The chemical problem at this site is to satisfy two kinds of surface at once. The target, an AbrB/MazE/SpoVT family DNA-binding domain-containing protein from Bacteroidales, presents strands and loops in which nonpolar patches lie among arginines and lysines. A binder has to cover those patches while finding partners for the charges and backbone groups it shields from water.

Target sequence: MKSILPNSRKHDISFHASGKIDISAHIARKLSLAPGDVIDIVQEYGEMYLYVKLRSGNYVGRHDGRVWATANGKGTFRTCSKALATAMLVAAGVNGRLRCPCGTEIERDNTKYITIIYRCSL

Starting binder, a 67-residue minibinder: MSEEEKKQERENRMLYEYLLELYPNDPELAAYVFKAFVGYPLDSEESDEYFDEVMKLVAERERERAQ

Folding the sequences together gives this model.
Amino acid sequence: MKSILPNSRKHDISFHASGKIDISAHIARKLSLAPGDVIDIVQEYGEMYLYVKLRSGNYVGRHDGRVWATANGKGTFRTCSKALATAMLVAAGVNGRLRCPCGTEIERDNTKYITIIYRCSL
Amino acid sequence: MSEEEKKQERENRMLYEYLLELYPNDPELAAYVFKAFVGYPLDSEESDEYFDEVMKLVAERERERAQ
């Protein structure tokens, strides 16, 4: 079932074929993101869930999905993961770039998960 | 400087120091990667294009080291 009302929030997370992933301040606050944290996405029953895989104050080497603050300085974050970005682009059936709102938060085993709404809807 | 600007400076420094450790013999590459992360607004085509360019360069340098 699809909402008739337009979605007023344009995106909460975006994925680019280069591996660039941008995370809005809104989502960063919900996940309490800090520089150096590692995000991941898990799929369960056709739903995609964003969560913090590692919280690290001590950074050693490159890690796929490690996030850093972006230029606007207002709590937005960016990471690089070709694997995550490609998986989301393929799941959505789009090329190049995908912009997603996020939805329901759930908590399991002291970990907060946020759904990524990746299916196109007019 | 506002508190938000001070925070941004600390976060930028954290990232830059991290990149210098990743690319200890290539500070120019570290600077390019730094700009890809902090130099462009969220969700901009300019950031997509710059990110594409930088990631190609990173891949090139990783191939050279793996020789």

All structures and effects here come from computation, with no experimental confirmation. The binder meets the target through three helices and the loop joining helices 2 and 3. Replacements always refer to the binder, and target residues are identified as such. Each trial is compared with the current lead, initially the starting design.

Trial 1 makes Tyr23Trp + Gly39Asn + Asp43Gly, and the predicted loss is large. No reliable complex emerges. Of these loop residues, Tyr23 and Gly39 hardly meet the target, whereas Asp43 forms salt bridges with target Arg97 and Arg99. Glycine cannot pair with either, a plausible cause, though the other replacements could disturb the fold.

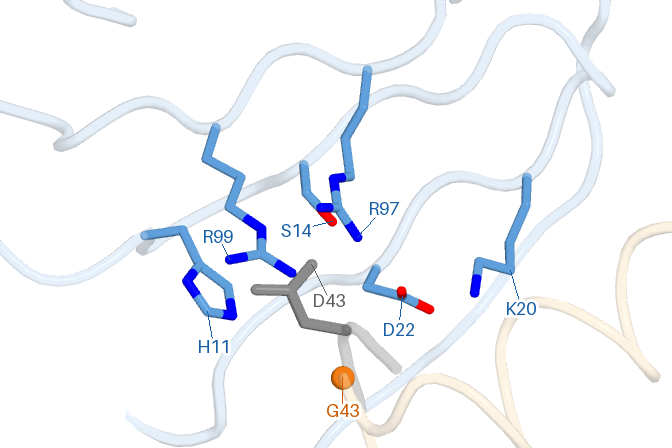
Asp43Gly near target Asp22, Arg97 and Arg99, with the old side chain gray, the new one orange and target residues blue. Throughout, dashed lines are the polar contacts of just the one model drawn; the text goes by what most predictions agree on, which may be fewer bonds.

In trial 2, Phe37Ile + Glu45Ile + Glu62Tyr underperforms badly in silico and leaves the binder's placement uncertain. Phe37, in helix 2, lies against target Trp68, Arg78 and Thr79, and branched isoleucine may fit poorly where a flat ring sits. Helix 3 also gives up the acid that pairs with target Arg62.

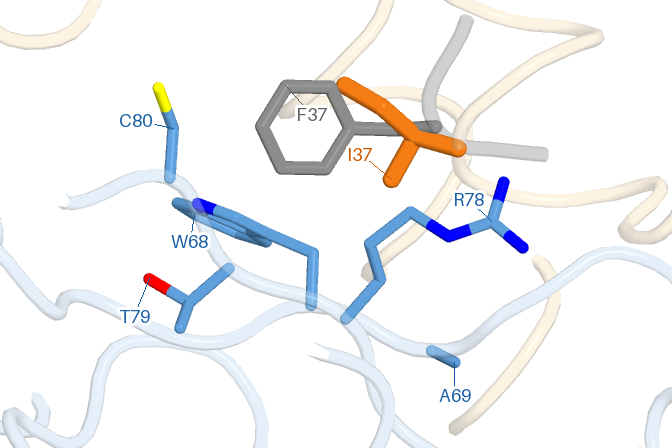
Phe37Ile, overlaid on the earlier pose, with target Trp68, Arg78 and Thr79.

Trial 3, Tyr18Ile + Leu42Phe + Glu45Gln, leaves the modelled interaction about the same. In helix 1, Tyr18 covers target Tyr59, Gly61, Arg66 and Trp68, but isoleucine reaches only Trp68. In the loop, Phe42 keeps leucine's contacts with target Asp22 and Thr76 and adds His11, Ile23 and Ser24. These changes may offset each other. The lead is unchanged.

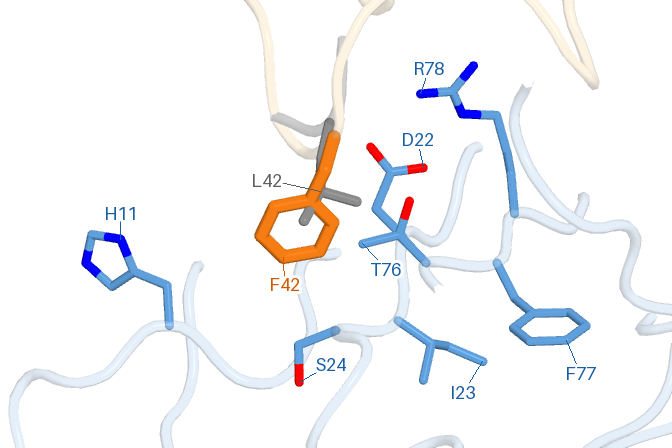
Leu42Phe with target His11, Asp22, Ile23, Ser24 and Thr76.

With Phe37Tyr + Phe51Met + Asp52Tyr in trial 4, the predicted effect is strongly negative. The pose is unreliable, so only the old contacts guide us. Phe51, in helix 3, rests on target Lys20, Arg78 and Cys80, and flexible methionine lacks its broad face. The added hydroxyl at binder position 37 may also be hard to bury.

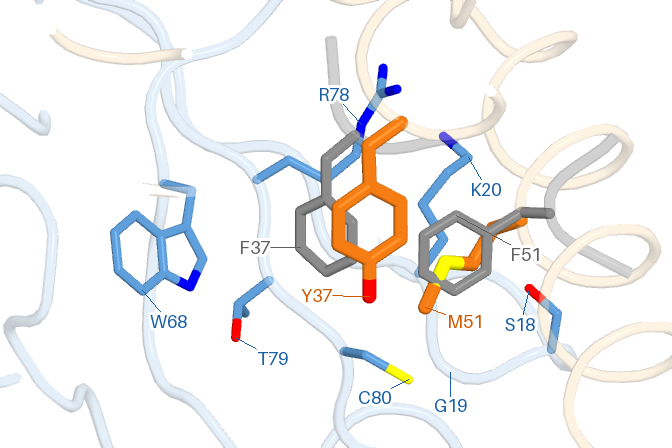
Phe37Tyr and Phe51Met, overlaid on the earlier pose, with target Lys20, Trp68, Arg78 and Cys80.

Trial 5 introduces Tyr18Arg + Asp43Asn + Ser47His, and the modelled interaction gets much weaker, with no dependable pose. Arg18 would bring positive charge near target Arg66, Asn43 cannot form salt bridges, and histidine is bulky for the place where Ser47 of helix 3 hydrogen-bonds to target Lys20. Any of these could contribute.

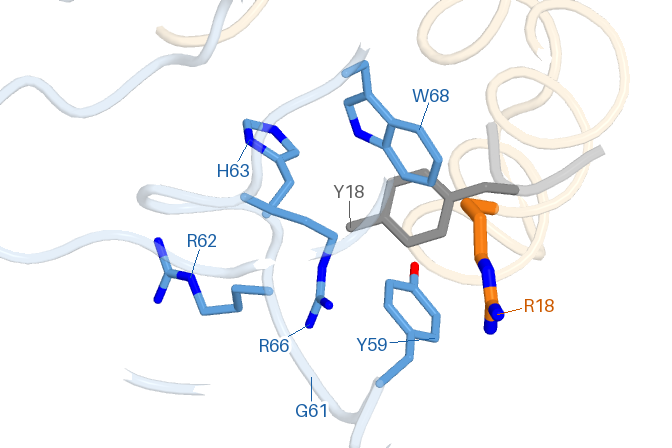
Tyr18Arg with target Tyr59, Gly61, Arg66 and Trp68.

Trial 6 combines Glu4Gln + Leu15Met + Tyr18Phe in helix 1, for a large predicted loss. The complex cannot be modelled with confidence. Phenylalanine lacks the hydroxyl with which Tyr18 can hydrogen-bond to the backbone of target Gly61, and methionine replaces a leucine resting on target Trp68. Yet trial 3 tolerates losing that bond, so these contacts hardly explain the result.

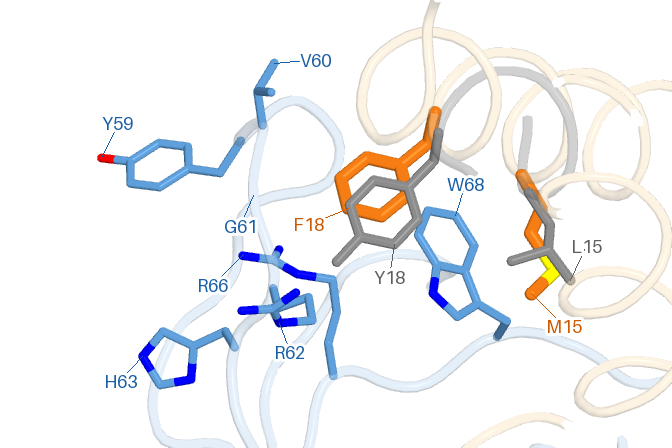
Tyr18Phe and Leu15Met with target Tyr59, Gly61, Arg66 and Trp68.

For trial 7, Gly39Asp + Pro41Ile + Asp48Ser, the predicted effect is sharply negative and the pose doubtful. Glycine and proline probably shape the loop, where the Pro41 backbone hydrogen-bonds to target Arg78. In helix 3, neutral serine cannot reproduce the salt bridges from Asp48 to target Lys20 and Arg97.

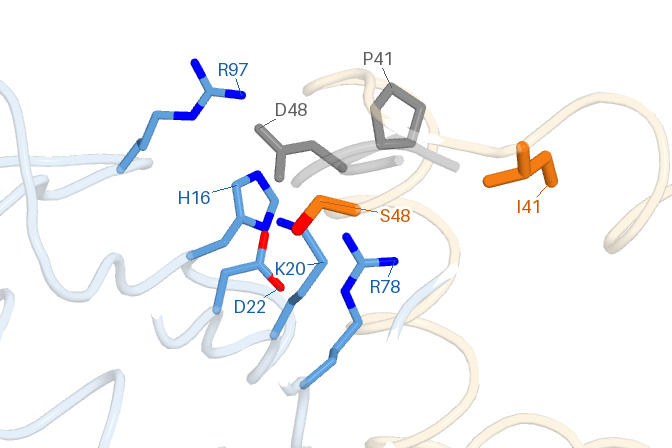
Asp48Ser and Pro41Ile, overlaid on the earlier pose, with target His16, Lys20, Arg78 and Arg97.

In trial 8, Tyr18Ile + Ser44Thr + Ser47Thr greatly underperforms in silico, yielding no trustworthy arrangement. Ile18 also appears in the neutral trial 3, so its companions evidently matter. Threonine's extra methyl group may crowd the start of helix 3, where Ser47 meets target Lys20, or Ile18 may need the support of Phe42.

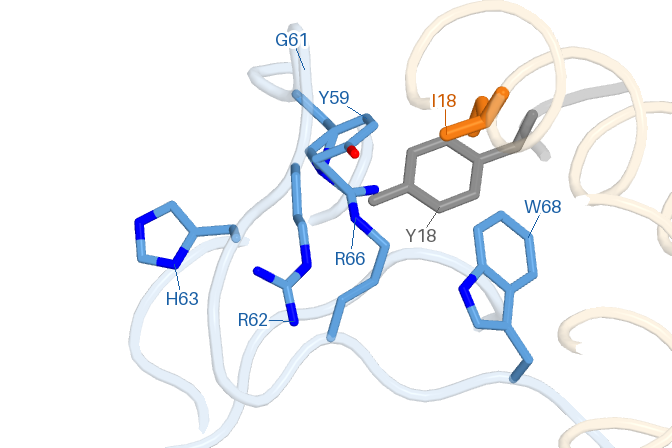
Tyr18Ile with target Tyr59, Gly61, Arg66 and Trp68.

Trial 9 brings Glu11Ile + Met14Trp + Phe37Gln, and the modelled interaction weakens severely. No clear pose remains. Glu11 and Met14 of helix 1 both touch target Pro35, while Met14 and Phe37 both lie against target Trp68. Tryptophan may be too large there, and polar glutamine is probably a poor substitute for a ring.

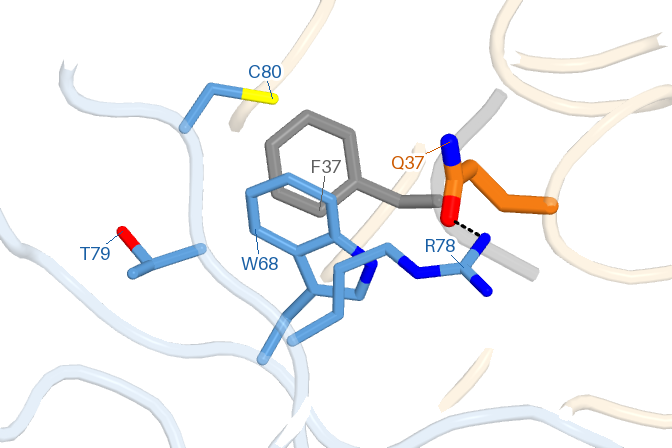
Phe37Gln with target Trp68, Arg78, Thr79 and Cys80.

Trial 10, Leu15Ala + Tyr40Phe + Leu42Ile, gives a predicted gain. Ala15 still touches target Trp68 despite its small size. In the loop, Tyr40 only grazes the target, whereas Phe40 makes a backbone hydrogen bond to target Arg78, and Ile42 adds target Ser24 to its contacts. Phe37 and Ser47 also gain hydrogen bonds to that arginine, although Asp43 loses its bridge to target Arg97. The binder may settle better around the arginine, but no replacement can be credited alone. All three enter the current lead.

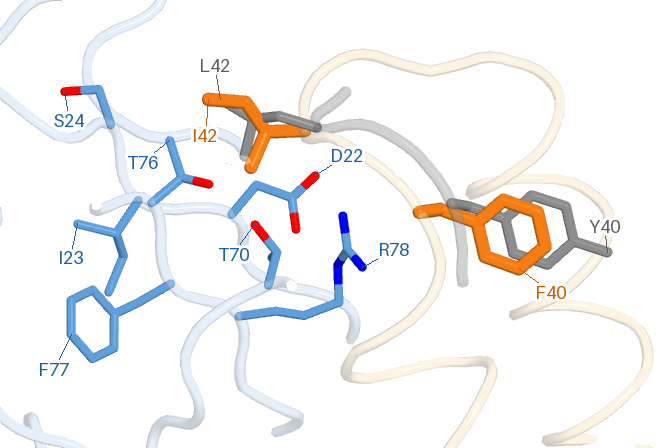
Leu42Ile and Tyr40Phe with target Asp22, Ser24, Thr76 and Arg78.

Trial 11 tests Ala15Leu + Asn25Asp + Ile42Phe, and the variant underperforms in silico. Leu15 touches target Trp68 just as alanine does, and loop position 25 stays clear of the target. Phe42 again reaches target His11 and Ile23, but Phe37 loses target Cys80 and Ser47 its bond to target Arg78. Broader contact at one position need not improve the whole fit.

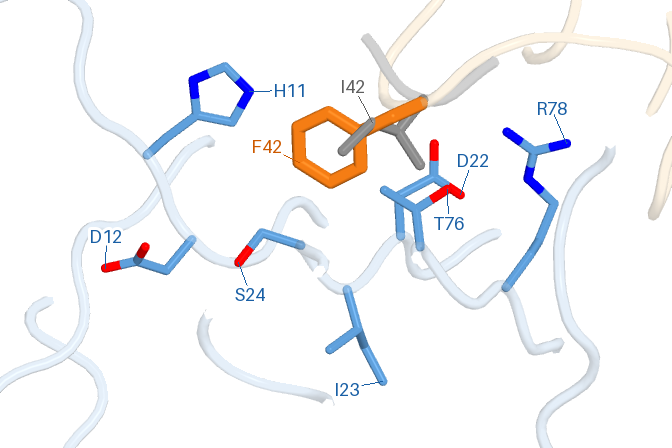
Ile42Phe with target His11, Asp22, Ile23, Ser24 and Thr76.

With Val38Leu + Asp48Glu + Glu62Asp, trial 12 shows a large predicted loss. Leu38, in helix 2, gains contact with target Trp68 and Thr70, while Met14 and Phe37 both lose the tryptophan, as though displaced. Glu48 retains the salt bridge to target Lys20 but loses the one to Arg97, and Asp62 still pairs with target Arg62. Preserving chemical class does not guarantee preserving geometry.

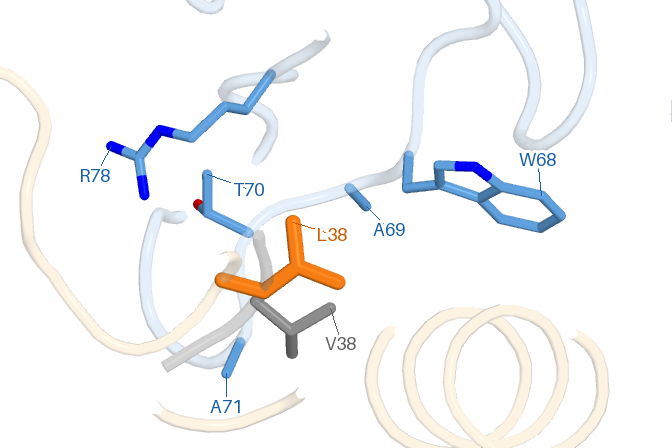
Val38Leu with target Trp68, Ala69, Thr70 and Ala71.

In trial 13, Gln8Leu + Phe37Glu + Phe40Gln makes the modelled interaction far weaker. No convincing complex forms. In the current lead, Gln8 of helix 1 touches target Ala71, and Phe37 sits against target Trp68, Thr79 and Cys80. Burying a carboxylate in place of that ring is probably costly, even with arginines nearby.

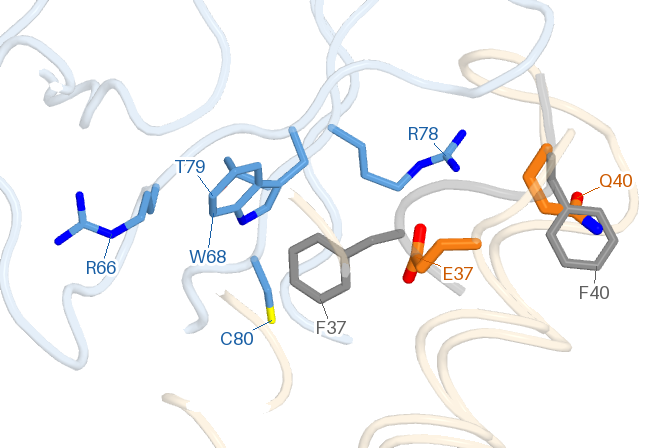
Phe37Glu and Phe40Gln, overlaid on the earlier pose, with target Trp68, Arg78 and Cys80.

Trial 14 uses Phe37Gln + Phe40Glu + Asp48Thr, with a strongly negative predicted effect and an unresolved pose. Both phenylalanines bond to target Arg78 through their backbones, and their rings may help hold that geometry. Threonine also removes the charge that pairs with target Lys20 and Arg97.

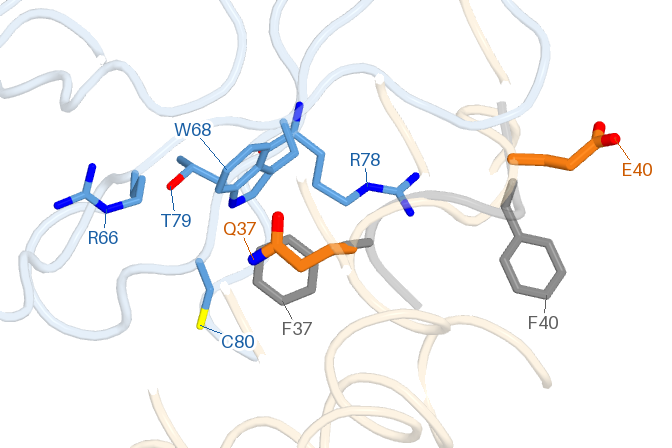
Phe37Gln and Phe40Glu with target Trp68, Arg78, Thr79 and Cys80.

Trial 15 makes Glu11Ser + Leu22Val + Val38Thr, which outperforms the current lead in silico. Ser11 keeps glutamate's contacts with target Pro35 and Ala69 and adds a hydrogen bond to the Ala69 backbone, as does Gln8. The shorter side chain may let helix 1 approach more closely. Val22 still touches target Arg62, and Thr38, shaped much like valine, preserves the backbone bond to target Ala71. All three are carried forward, their separate contributions unknown.

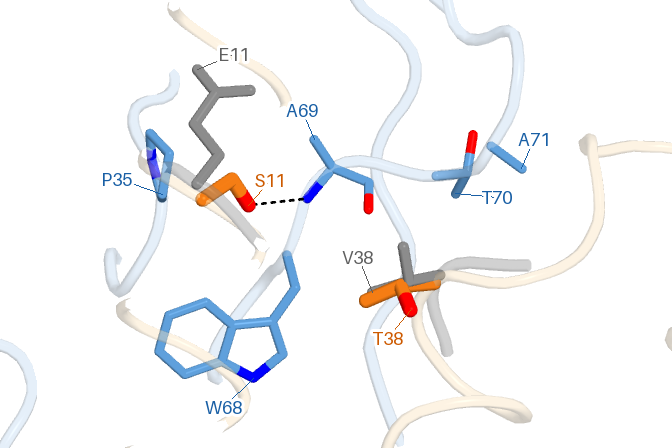
Val38Thr and Glu11Ser with target Pro35, Trp68, Ala69 and Ala71.

For Met14Asn + Glu17Ile + Phe40Leu in trial 16, the predicted loss is substantial. Met14 reaches target Pro35, Asn58 and Trp68, but short, polar asparagine makes no lasting contact. Gln8 and Ser11 also lose their bonds to target Ala69, suggesting that helix 1 loosens. Position 17 remains off the interface, and Leu40 keeps the backbone bond to target Arg78.

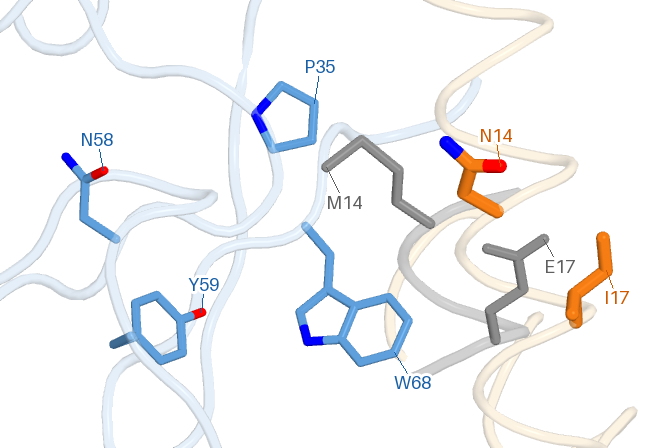
Met14Asn and Glu17Ile with target Pro35, Asn58 and Trp68.

Trial 17, Glu4Arg + Tyr18Val + Glu45Asp, weakens the modelled interaction considerably. Glu4 lies against target Lys74, and arginine loses that contact, perhaps through repulsion. Val18 keeps target Trp68 but gives up tyrosine's contacts with Arg62 and Arg66 and its hydrogen bond to the His63 backbone. A new salt bridge from Asp45 in helix 3 to target Arg97 does not make up the difference.

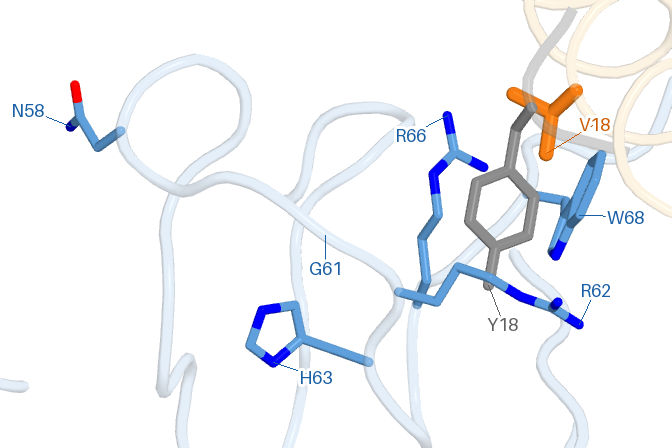
Tyr18Val with target Arg62, His63, Arg66 and Trp68.

In trial 18, Glu4Gln + Gln8Pro + Phe37Ile underperforms by a wide margin in silico, and the placement is uncertain. Proline tends to disrupt a helix and cannot supply the hydrogen bonds from Gln8 to the backbone of target Ala69 and Thr70. As in trial 2, the ring beside target Trp68 is also gone.

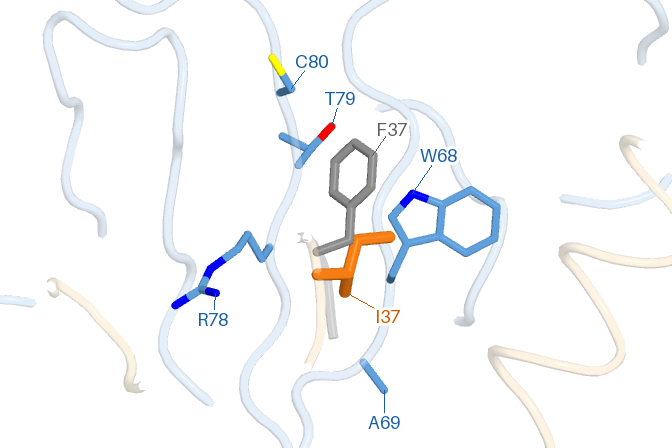
Phe37Ile with target Trp68, Arg78, Thr79 and Cys80.

Trial 19 applies Ser11Glu + Met14Lys + Ile42Asp, and the predicted effect is heavily negative. Glu11 touches target Pro35 but loses the bond to Ala69, and Lys14 keeps none of methionine's contacts. Asp42 makes a backbone bond to target Arg78 but abandons Asp22 and Thr76, possibly repelled by the target's acid. Since earlier leads accommodate Glu11, the other two charges are likelier causes.

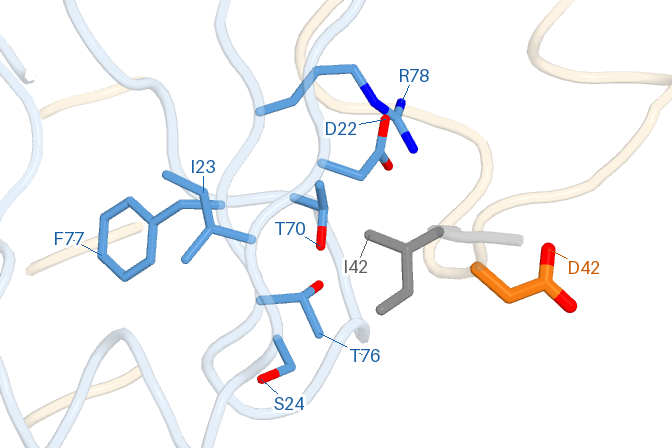
Ile42Asp with target Asp22, Ser24, Thr76 and Arg78.

The best design overall is that of trial 15, carrying Glu11Ser + Leu15Ala + Leu22Val + Val38Thr + Tyr40Phe + Leu42Ile. It far outperforms the starting design in silico, and its interface is predicted with confidence.

Final sequence: MSEEEKKQERSNRMAYEYLLEVYPNDPELAAYVFKAFTGFPIDSEESDEYFDEVMKLVAERERERAQ

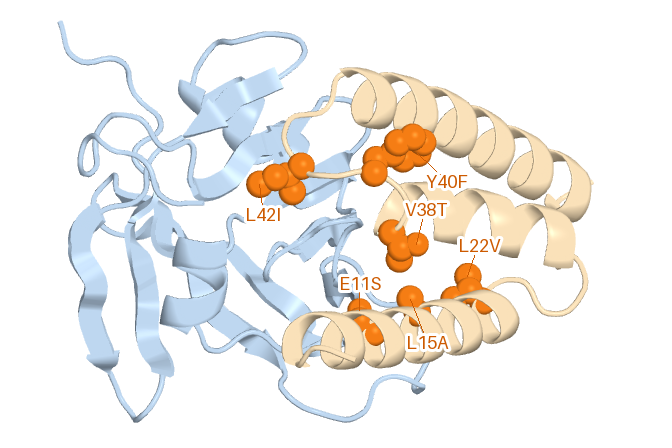
The whole final complex, with the target pale blue, the binder pale orange and side chains that differ from the start as orange spheres.

Because every trial changes several residues, what this target wants must be inferred from recurring patterns. The predictions favor a nonpolar cluster around target Trp68, made of binder Met14, Ala15, Tyr18 and Phe37. Every variant replacing Phe37 or Met14 shows a large predicted loss, while Tyr18 gives way without cost in only one combination. Phe51 extends the nonpolar cover over target Lys20, Arg78 and Cys80.

They also favor hydrogen bonds from binder Gln8, Ser11 and Thr38 to the target backbone between Ala69 and Ala71, and a binder backbone from Ala36 to Pro41 that cradles target Arg78, with Phe40 and Ile42 as the preferred loop side chains. The basic edge suits acids of the right reach: binder Asp43 for target Arg99, Asp48 for Lys20 and Arg97, and Glu62 for Arg62, with a small serine at binder position 47.

The predictions argue against polar or charged side chains at binder positions 14 and 37, extra bulk at 38, an acid at 42, and neutralizing the aspartates at 43 and 48. An added contact is of little use if it costs the neighboring residues theirs.